# Design review: a minibinder for ribosomal protein uL24

The target is large ribosomal subunit protein uL24.

Target sequence: MAAKIRRDDEVIVLTGKDKGKRGKVKNVLSSGKVIVEGINLVKKHQKPVPALNQPGGIVEKEAAIQVSNVAIFNAATGKADRVGFRFEDGKKVRFFKSNSETIK

Starting binder sequence: DEEEDDSADYEAFDSFLGKAYKLLKKRGVSEREFMRHTNRVEREFERRMRAEGRHVDYRELGREMAVYLRKKYPGIDYAAIFDRVLAAQ

Predicted starting complex, target first:
């Protein structure tokens, strides 16, 4: 089974503090986690970088979440969806299960 | 290992499976049957990599799949198909 969630997919969070929020996948990690734009924001203390005139401070960054906590978002239906696979033109492709549209 | 851009590798793997299925379809293998067996191999590989603390390497998976398909559906050189798909990257 090829990867269901890939970089640049629009996903929706299924559980936790960010449940119902949507975002674009920034990274897919080998640990079975993903980094999603605007999701699971945590505060980090950023050290000063005097050579770049960066004084440091507290910033927010996306922390990784389990891939099982997100679903592909189908913009055409406005809902979370599931990924199916089929063969098109000699290639295995992903499709949205709810409306059979190919996922690009 | 927290960052991985494997888009080219899984595209090659997907193309490999598509080409293998195109040949097997001519021999009467259904898409459902082919997917059932190849999905099982993929899931077992992914589970093994996670247990070993390794990321999924789609080149390695493609090689293992070629070995599997040769045993399951003999008479096709799956390794050659995968080699050609990788060379076309």
């Amino acid at each position: 089974m090829a990867a269901k969630i890939r970089r640049d997919d629009e996903v929706i969070v299924l559980t936790g503090k960010d449940k119902g929020k949507r975002g674009k996948v920034k990274n897919v990690l080998s640990s079975g986690k993903v980094i999603v734009e605007g999701i699971n924001l945590v505060k980090k203390h950023q050290k000063p970088v005097p050579a770049l005139n960066q004084p440091g401070g507290i910033v927010e960054k996306e922390a990784a979440i389990q891939v099982s906590n997100v679903a592909i978002f189908n913009a055409a239906t406005g809902k979370a969806d599931r990924v199916g696979f089929r063969f098109e033109d000699g290639k295995k492709v992903r499709f949205f299960k709810s409306n059979s549209e190919t996922i690009k | 290992d927290e960052e991985e851009d494997d888009s080219a590798d899984y595209e090659a793997f997907d193309s490999f499976l598509g080409k293998a299925y195109k040949l097997l379809k001519k021999r009467g293998v259904s898409e459902r049957e082919f997917m059932r067996h190849t999905n099982r191999v993929e899931r077992e590989f992914e589970r093994r990599m996670r247990a070993e603390g390794r990321h999924v390497d789609y080149r390695e998976l493609g090689r293992e799949m070629a070995v599997y398909l040769r045993k399951k559906y003999p008479g096709i050189d799956y390794a050659a198909i995968f080699d050609r798909v990788l060379a076309a990257q």

Every structure and binding outcome here is a computed prediction, and none has been measured.

## 1. Glu4Tyr

Binder Glu4, in the N-terminal loop, only grazes target Val28. In terms of predicted binding, Glu4Tyr leaves the candidate about on par with the starting design, which remains the incumbent.

The tyrosine brushes target Val28, Leu29 and Ser30, while binder Asp1 and Glu3 gain hydrogen bonds to target Ser31 and Asn27, respectively. Contacts made by a flexible tail may be worth little.

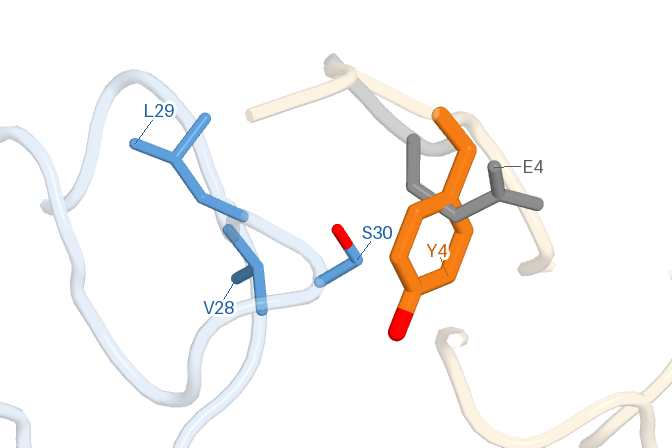
Glu4Tyr beside target Val28, Leu29 and Ser30, with the old side chain gray, the new one orange and target residues blue. Dashes in these pictures mark polar contacts in a single prediction; some don't hold up in repeat predictions, and the text doesn't count them.

## 2. Asn39Ile and Glu46Tyr

Both binder residues sit in helix 2 and lightly contact target Met1, and Asn39 also grazes target Lys92. According to the prediction, this candidate binds far worse than the incumbent.

It cannot be placed reliably on the target. More hydrophobic side chains may suit the charged surroundings poorly, but neither edit can be blamed alone.

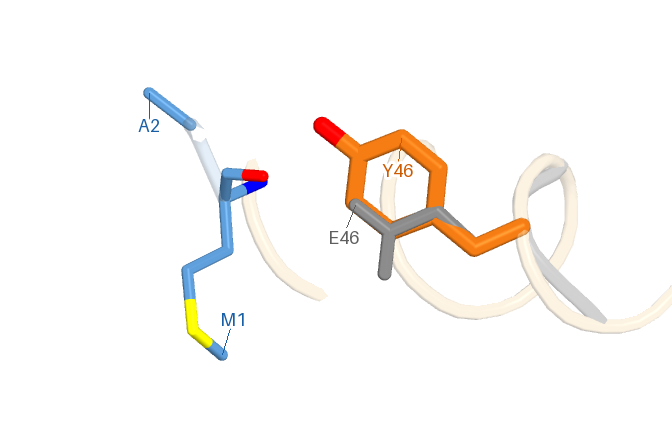
Glu46Tyr overlaid on the incumbent's pose, with target Met1 and Ala2.

## 3. Asp14Glu and Glu42Val

Binder Asp14, in helix 1, forms a salt bridge with target Arg6 and lies against target Lys92, sharing a backbone hydrogen bond with it. Binder Glu42, in helix 2, pairs with that lysine's charge and hydrogen-bonds to the backbone of target Met1 and Ala2. With both edits applied, predicted binding is greatly reduced.

No dependable complex emerges. Valine cannot make the glutamate's polar contacts, a plausible cause, though the longer side chain at 14 may contribute.

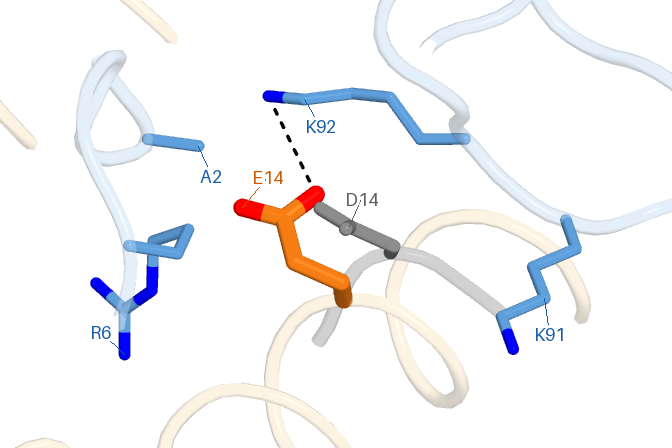
Asp14Glu with target Ala2, Arg6, Lys91 and Lys92.

## 4. Glu42Trp

This edit changes only binder Glu42, which links the target's N-terminal backbone and Lys92. Judged against the incumbent, Glu42Trp confers sharply diminished predicted binding.

The candidate's placement is uncertain. A bulky, neutral indole probably crowds the site while forfeiting the carboxylate's salt bridge and hydrogen bonds.

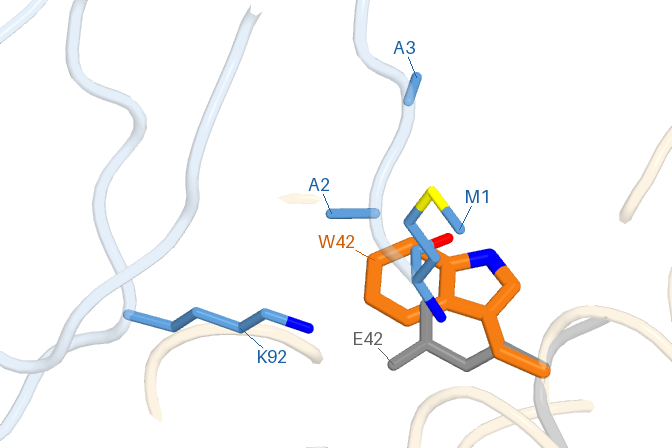
Glu42Trp overlaid on the incumbent's pose, with target Met1, Ala2, Ala3 and Lys92.

## 5. Asp5Glu and Arg50Gln

Binder Asp5, in the N-terminal loop, forms a salt bridge with target Arg7, while binder Arg50, in helix 2, has no consistent target partner. Next to the incumbent, this candidate is predicted to bind worse.

There are no trustworthy contacts to explain this. The longer acid may meet the arginine less well, or position 50 may matter more than it appears to.

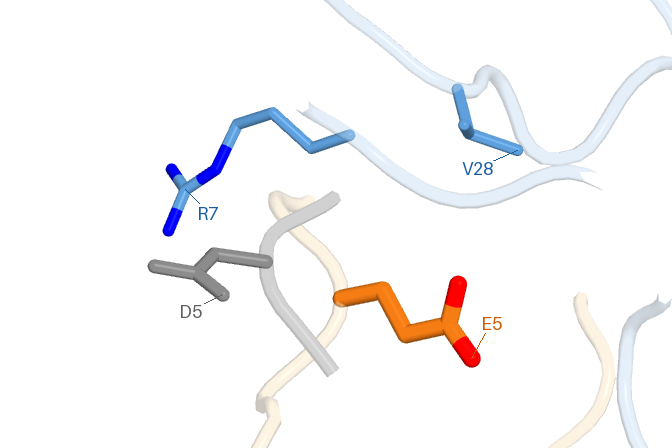
Asp5Glu overlaid on the incumbent's pose, with target Arg7 and Val28.

## 6. Glu2Leu

Binder Glu2, near the tip of the loop, just reaches target Leu29. Introducing Glu2Leu keeps predicted affinity about the same.

Leucine makes the same glancing contact, probably burying too little surface to benefit from being hydrophobic.

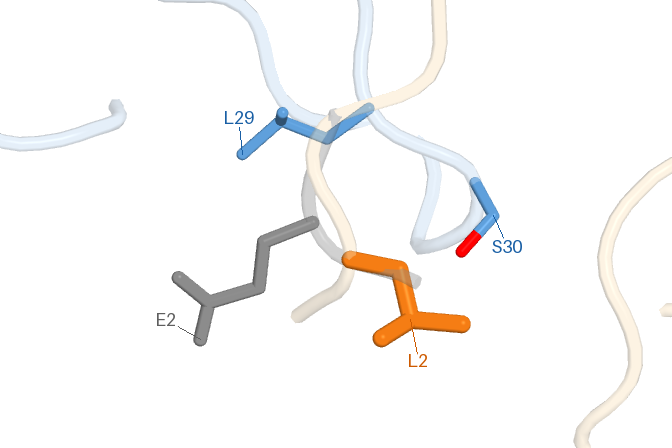
Glu2Leu with target Leu29 and Ser30.

## 7. Asp1Phe and Asn39Thr

Binder Asp1 has no lasting target contact, and binder Asn39 skims target Met1 and Lys92. In terms of modelled binding, these edits put the candidate roughly level with the incumbent.

The phenylalanine finds no regular partner, and the threonine brushes only target Met1. Neither position seems to contribute much in this pose.

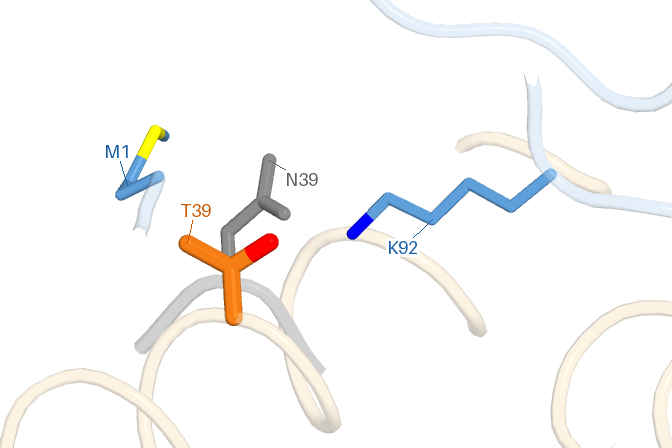
Asn39Thr with target Met1 and Lys92.

## 8. Glu31Asp and Phe34Asp

Binder Glu31 and Phe34, in helix 2, both rest against Phe87 on a target strand. According to the prediction, the candidate binds worse than the incumbent.

Its binding mode is unresolved. Two short, charged side chains probably cover the aromatic ring poorly, although their effects cannot be separated.

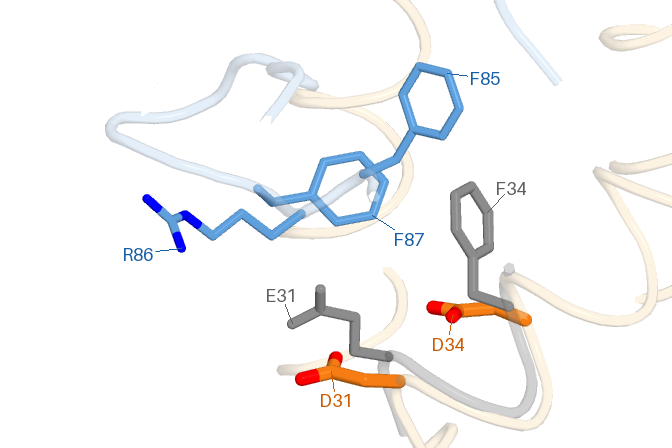
Glu31Asp and Phe34Asp overlaid on the incumbent's pose, with target Phe85, Arg86 and Phe87.

## 9. Glu42Asp

This edit shortens binder Glu42, the acid contacting target Met1, Ala2 and Lys92, by one methylene. With Glu42Asp applied, binding is expected to be reduced.

No reliable arrangement is found. Since the charge is unchanged, reach apparently matters too.

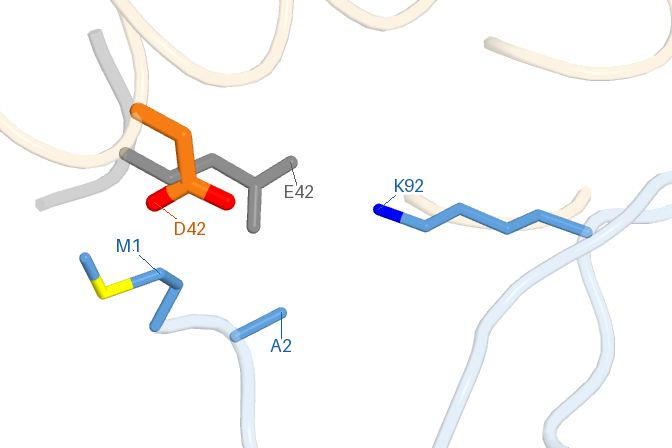
Glu42Asp with target Met1, Ala2 and Lys92.

## 10. Glu3Thr and Glu42Arg

Binder Glu3 grazes target Leu29 from the loop, while binder Glu42 engages the target's N-terminus and Lys92. Judged against the incumbent, the pair confers much weaker predicted binding.

The complex is poorly defined. Arginine would put positive charge beside the lysine, making it the likelier cause given the other results at 42.

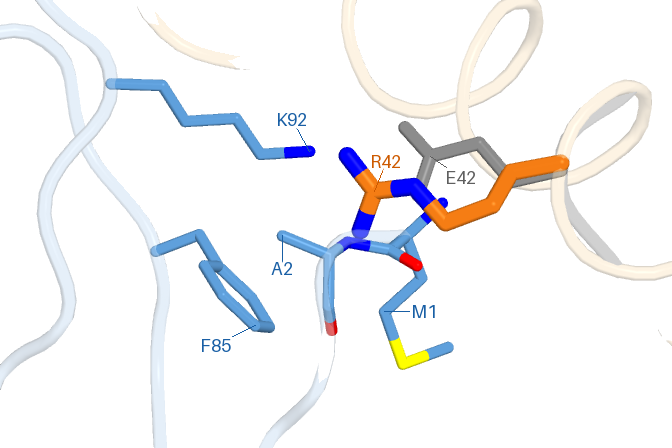
Glu42Arg overlaid on the incumbent's pose, with target Met1, Ala2, Phe85 and Lys92.

## 11. Asp5Gln and Met35Leu

Binder Asp5 pairs with target Arg7, and binder Met35, in helix 2, lies against target Phe85 and Phe87. Next to the incumbent, this candidate is predicted to bind better, and both edits carry forward.

Leu35 keeps both aromatic contacts and adds target Lys92. Gln5 trades the salt bridge for packing and a backbone hydrogen bond with target Val28. Binder Glu4 takes over target Arg7, and binder Glu3 hydrogen-bonds to target Ser30. Meanwhile, binder Leu17 loses target Lys92, and binder Tyr58 loses its hydrogen bond to target Ala3. The gain could reflect the leucine's fit, the rearranged loop or both.

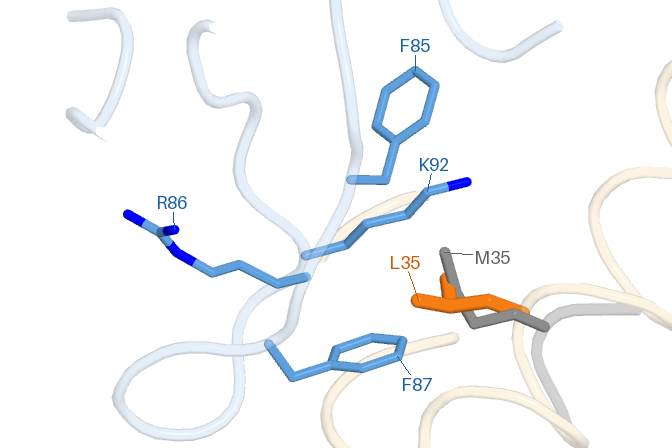
Met35Leu with target Phe85, Arg86, Phe87 and Lys92.

## 12. Gln5Asp and Leu17Phe

Binder Gln5 lies along target Val28, and binder Leu17, in helix 1, meets target Phe87. Introducing these edits lowers predicted affinity steeply.

The candidate has no well-defined position on the target. The starting design accommodates Asp5, so crowding by the larger Phe17 is the stronger suspect, though it is not tested alone.

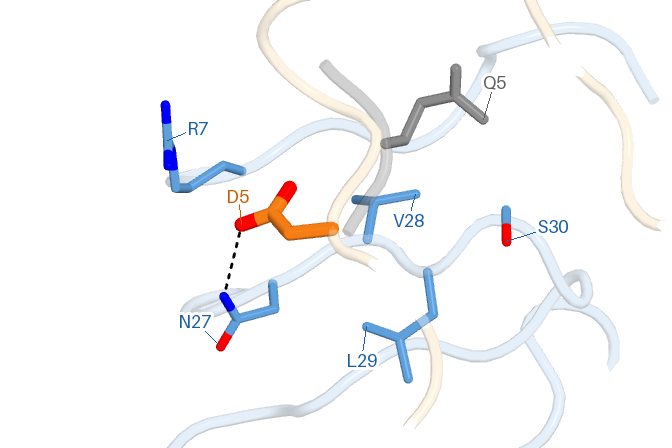
Gln5Asp with target Arg7 and Asn27 through Ser30.

## 13. Leu35Phe

Binder Leu35 nestles against target Phe85, Phe87 and Lys92. In terms of predicted binding, Leu35Phe makes the candidate far inferior to the incumbent.

Its contacts cannot be assigned with confidence. Methionine and leucine both fit here, suggesting room for an aliphatic chain but not a rigid ring.

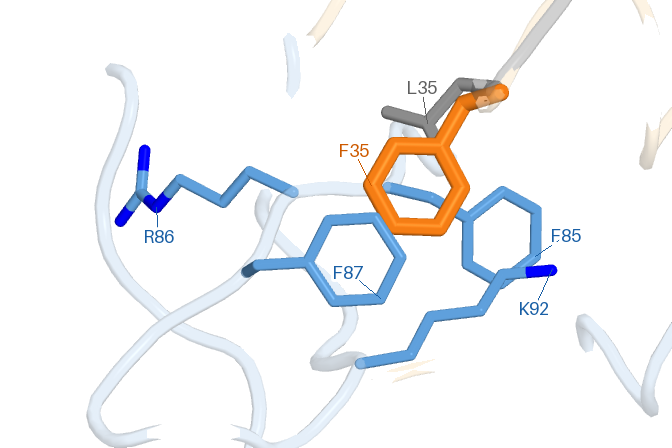
Leu35Phe overlaid on the incumbent's pose, with target Phe85, Arg86, Phe87 and Lys92.

## 14. Gln5Val and Tyr58Met

Binder Gln5 shares a backbone hydrogen bond with target Val28, and binder Tyr58, in helix 3, touches target Ala2. According to the prediction, this candidate binds much like the incumbent, which stays.

Val5 keeps the bond, which needs no particular side chain, and extends its packing to target Leu29 and Ser30. Met58 has no steady partner, while binder Leu17 regains target Lys92. Small gains and losses may cancel.

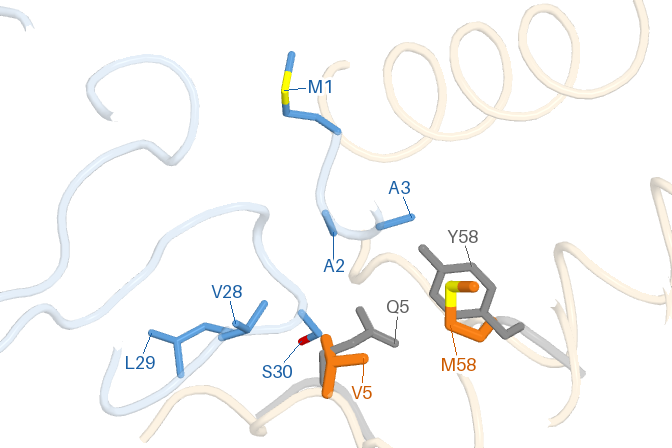
Gln5Val and Tyr58Met with target Met1 through Ala3 and Val28 through Ser30.

## 15. Asp14Asn

In the incumbent, binder Asp14 forms a salt bridge with target Arg6 and leans on target Lys92. With Asp14Asn applied, predicted binding is greatly enhanced, and this candidate becomes the incumbent.

The pose shifts. Asn14 gives up the salt bridge, contacts target Lys91 and Lys92, and restores the backbone hydrogen bond to the latter. Binder Glu11 pairs with target Lys91, and binder His55 reaches target Leu29. The binder's N-terminal loop loses contacts with target Leu29 and Ser30 as its Glu3 meets target Arg7. A small neutral amide may let helix 1 settle better against the target strand.

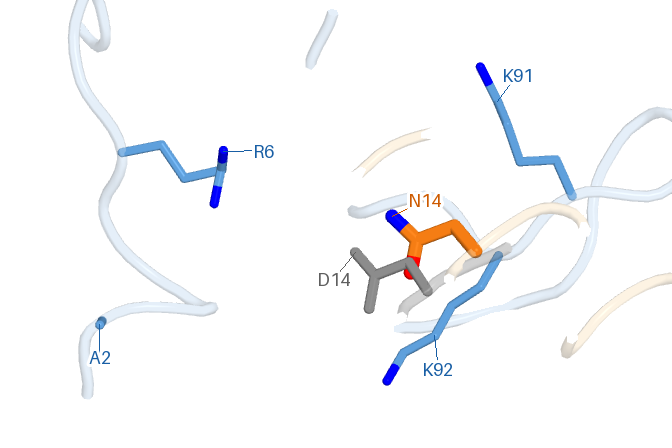
Asp14Asn with target Ala2, Arg6, Lys91 and Lys92.

## 16. Phe34Ile

Binder Phe34 sits against target Phe87. Judged against the incumbent, Phe34Ile confers essentially no change in predicted binding and is not retained.

Isoleucine keeps the contact, although binder Asn14 loses target Lys91. Position 34 seems to need hydrophobic surface more than aromaticity.

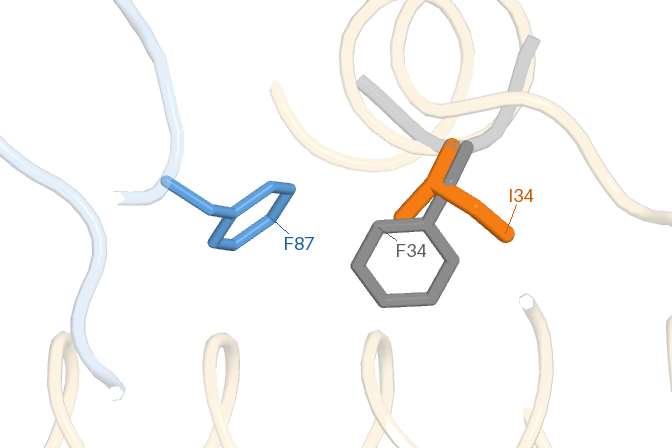
Phe34Ile with target Phe87.

## 17. Glu11Trp

Binder Glu11, in helix 1, forms a salt bridge with target Lys91. Next to the incumbent, the Glu11Trp candidate is predicted to bind about equally well, and the incumbent stands.

Tryptophan lies against the lysine, which binder Asn14 no longer touches. Nonpolar packing may offset the lost charge pair.

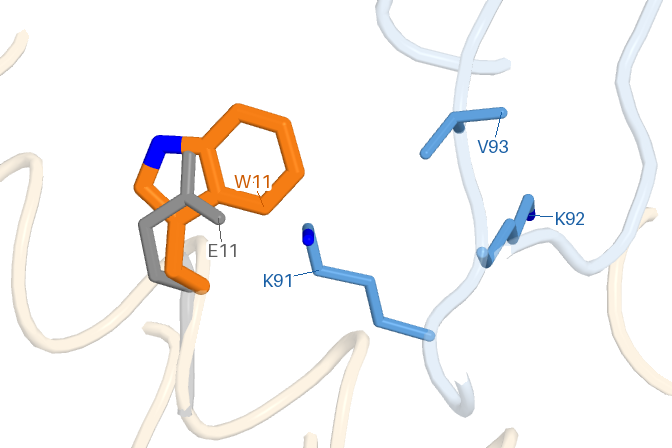
Glu11Trp with target Lys91, Lys92 and Val93.

## 18. Ser7Asn and Asn14His

Binder Ser7, in helix 1, skims target Arg7, while binder Asn14 engages target Lys91 and Lys92. Introducing both edits lowers computed affinity by a large margin.

His14 still touches target Lys92 but loses the backbone hydrogen bond and the Lys91 contact. Binder Asn7 and Tyr10 gain hydrogen bonds to target Arg6 and Ala3, respectively, and binder Leu17 reaches target Lys92, without compensating. The bulkier histidine may unseat helix 1, though Ser7Asn cannot be excluded.

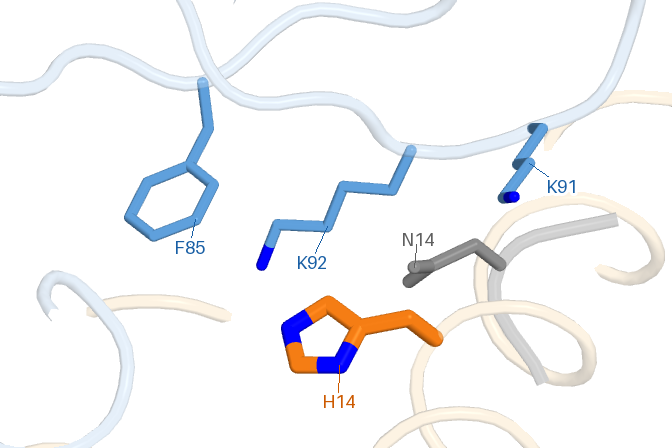
Asn14His with target Phe85, Lys91 and Lys92.

## 19. Gln5Asp and Ser15Ile

In the shifted pose, binder Gln5 has no persistent target contact, and binder Ser15, in helix 1, only brushes target Gly90 and Lys91. In terms of predicted binding, these edits make the candidate superior to the incumbent, and both are kept.

Asp5 forms a salt bridge with target Arg7, which binder Glu3 releases, and binder Asp6 gains one with target Arg6. Ile15 rests against target Lys91, presumably along its hydrocarbon stem. Charge pairing, added packing or both could explain the gain.

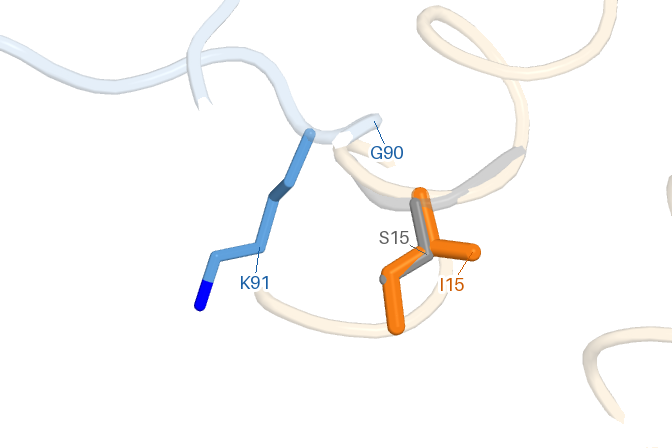
Ser15Ile with target Gly90 and Lys91.

## What the target wants from a binder

Candidate 19 is the best overall, with a confidently modelled interface and far better predicted binding than the start. It carries Asp14Asn, Ser15Ile and Met35Leu, with position 5 back at aspartate.

Final sequence: DEEEDDSADYEAFNIFLGKAYKLLKKRGVSEREFLRHTNRVEREFERRMRAEGRHVDYRELGREMAVYLRKKYPGIDYAAIFDRVLAAQ

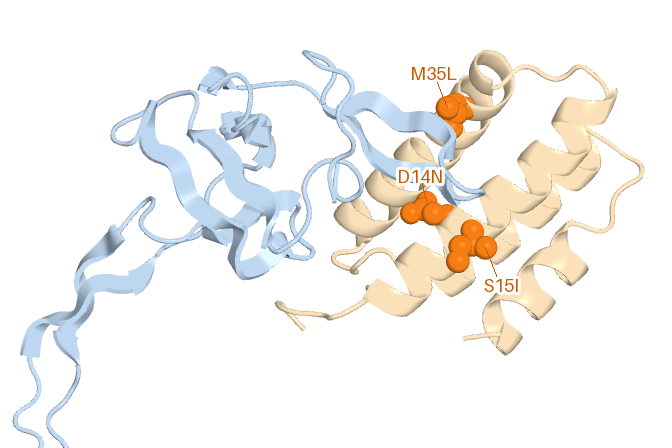
The final complex, with the target pale blue, the binder pale orange and side chains that differ from the start as orange spheres.

The predictions favor close packing around target Phe87, supplied by binder Leu17, Tyr21, Glu31, Phe34 and Leu35, the last also covering target Phe85. Position 35 suits an aliphatic residue, and 34 accepts phenylalanine or isoleucine. Phenylalanine at 35 is strongly disfavored, while the evidence against phenylalanine at 17 and aspartates at 31 and 34 comes only from paired edits.

Around target Lys91 and Lys92, they favor a small neutral amide at binder position 14 and a full-length glutamate at 42, where every candidate with a replacement fares worse. Isoleucine at 15 and aspartate at 5 are favored as a pair, with binder Asp5 and Asp6 meeting target Arg7 and Arg6.

Binder Asn39, Glu46 and Arg50 deserve caution, since in the final model they engage the target's Lys92, N-terminal backbone, and Ser31 and Gly32, respectively. The edits tried at binder positions 1, 2, 4, 11 and 58 make little predicted difference. Above all, the predictions favor keeping Asn14 and Glu42 and avoiding extra bulk against the target's two phenylalanines.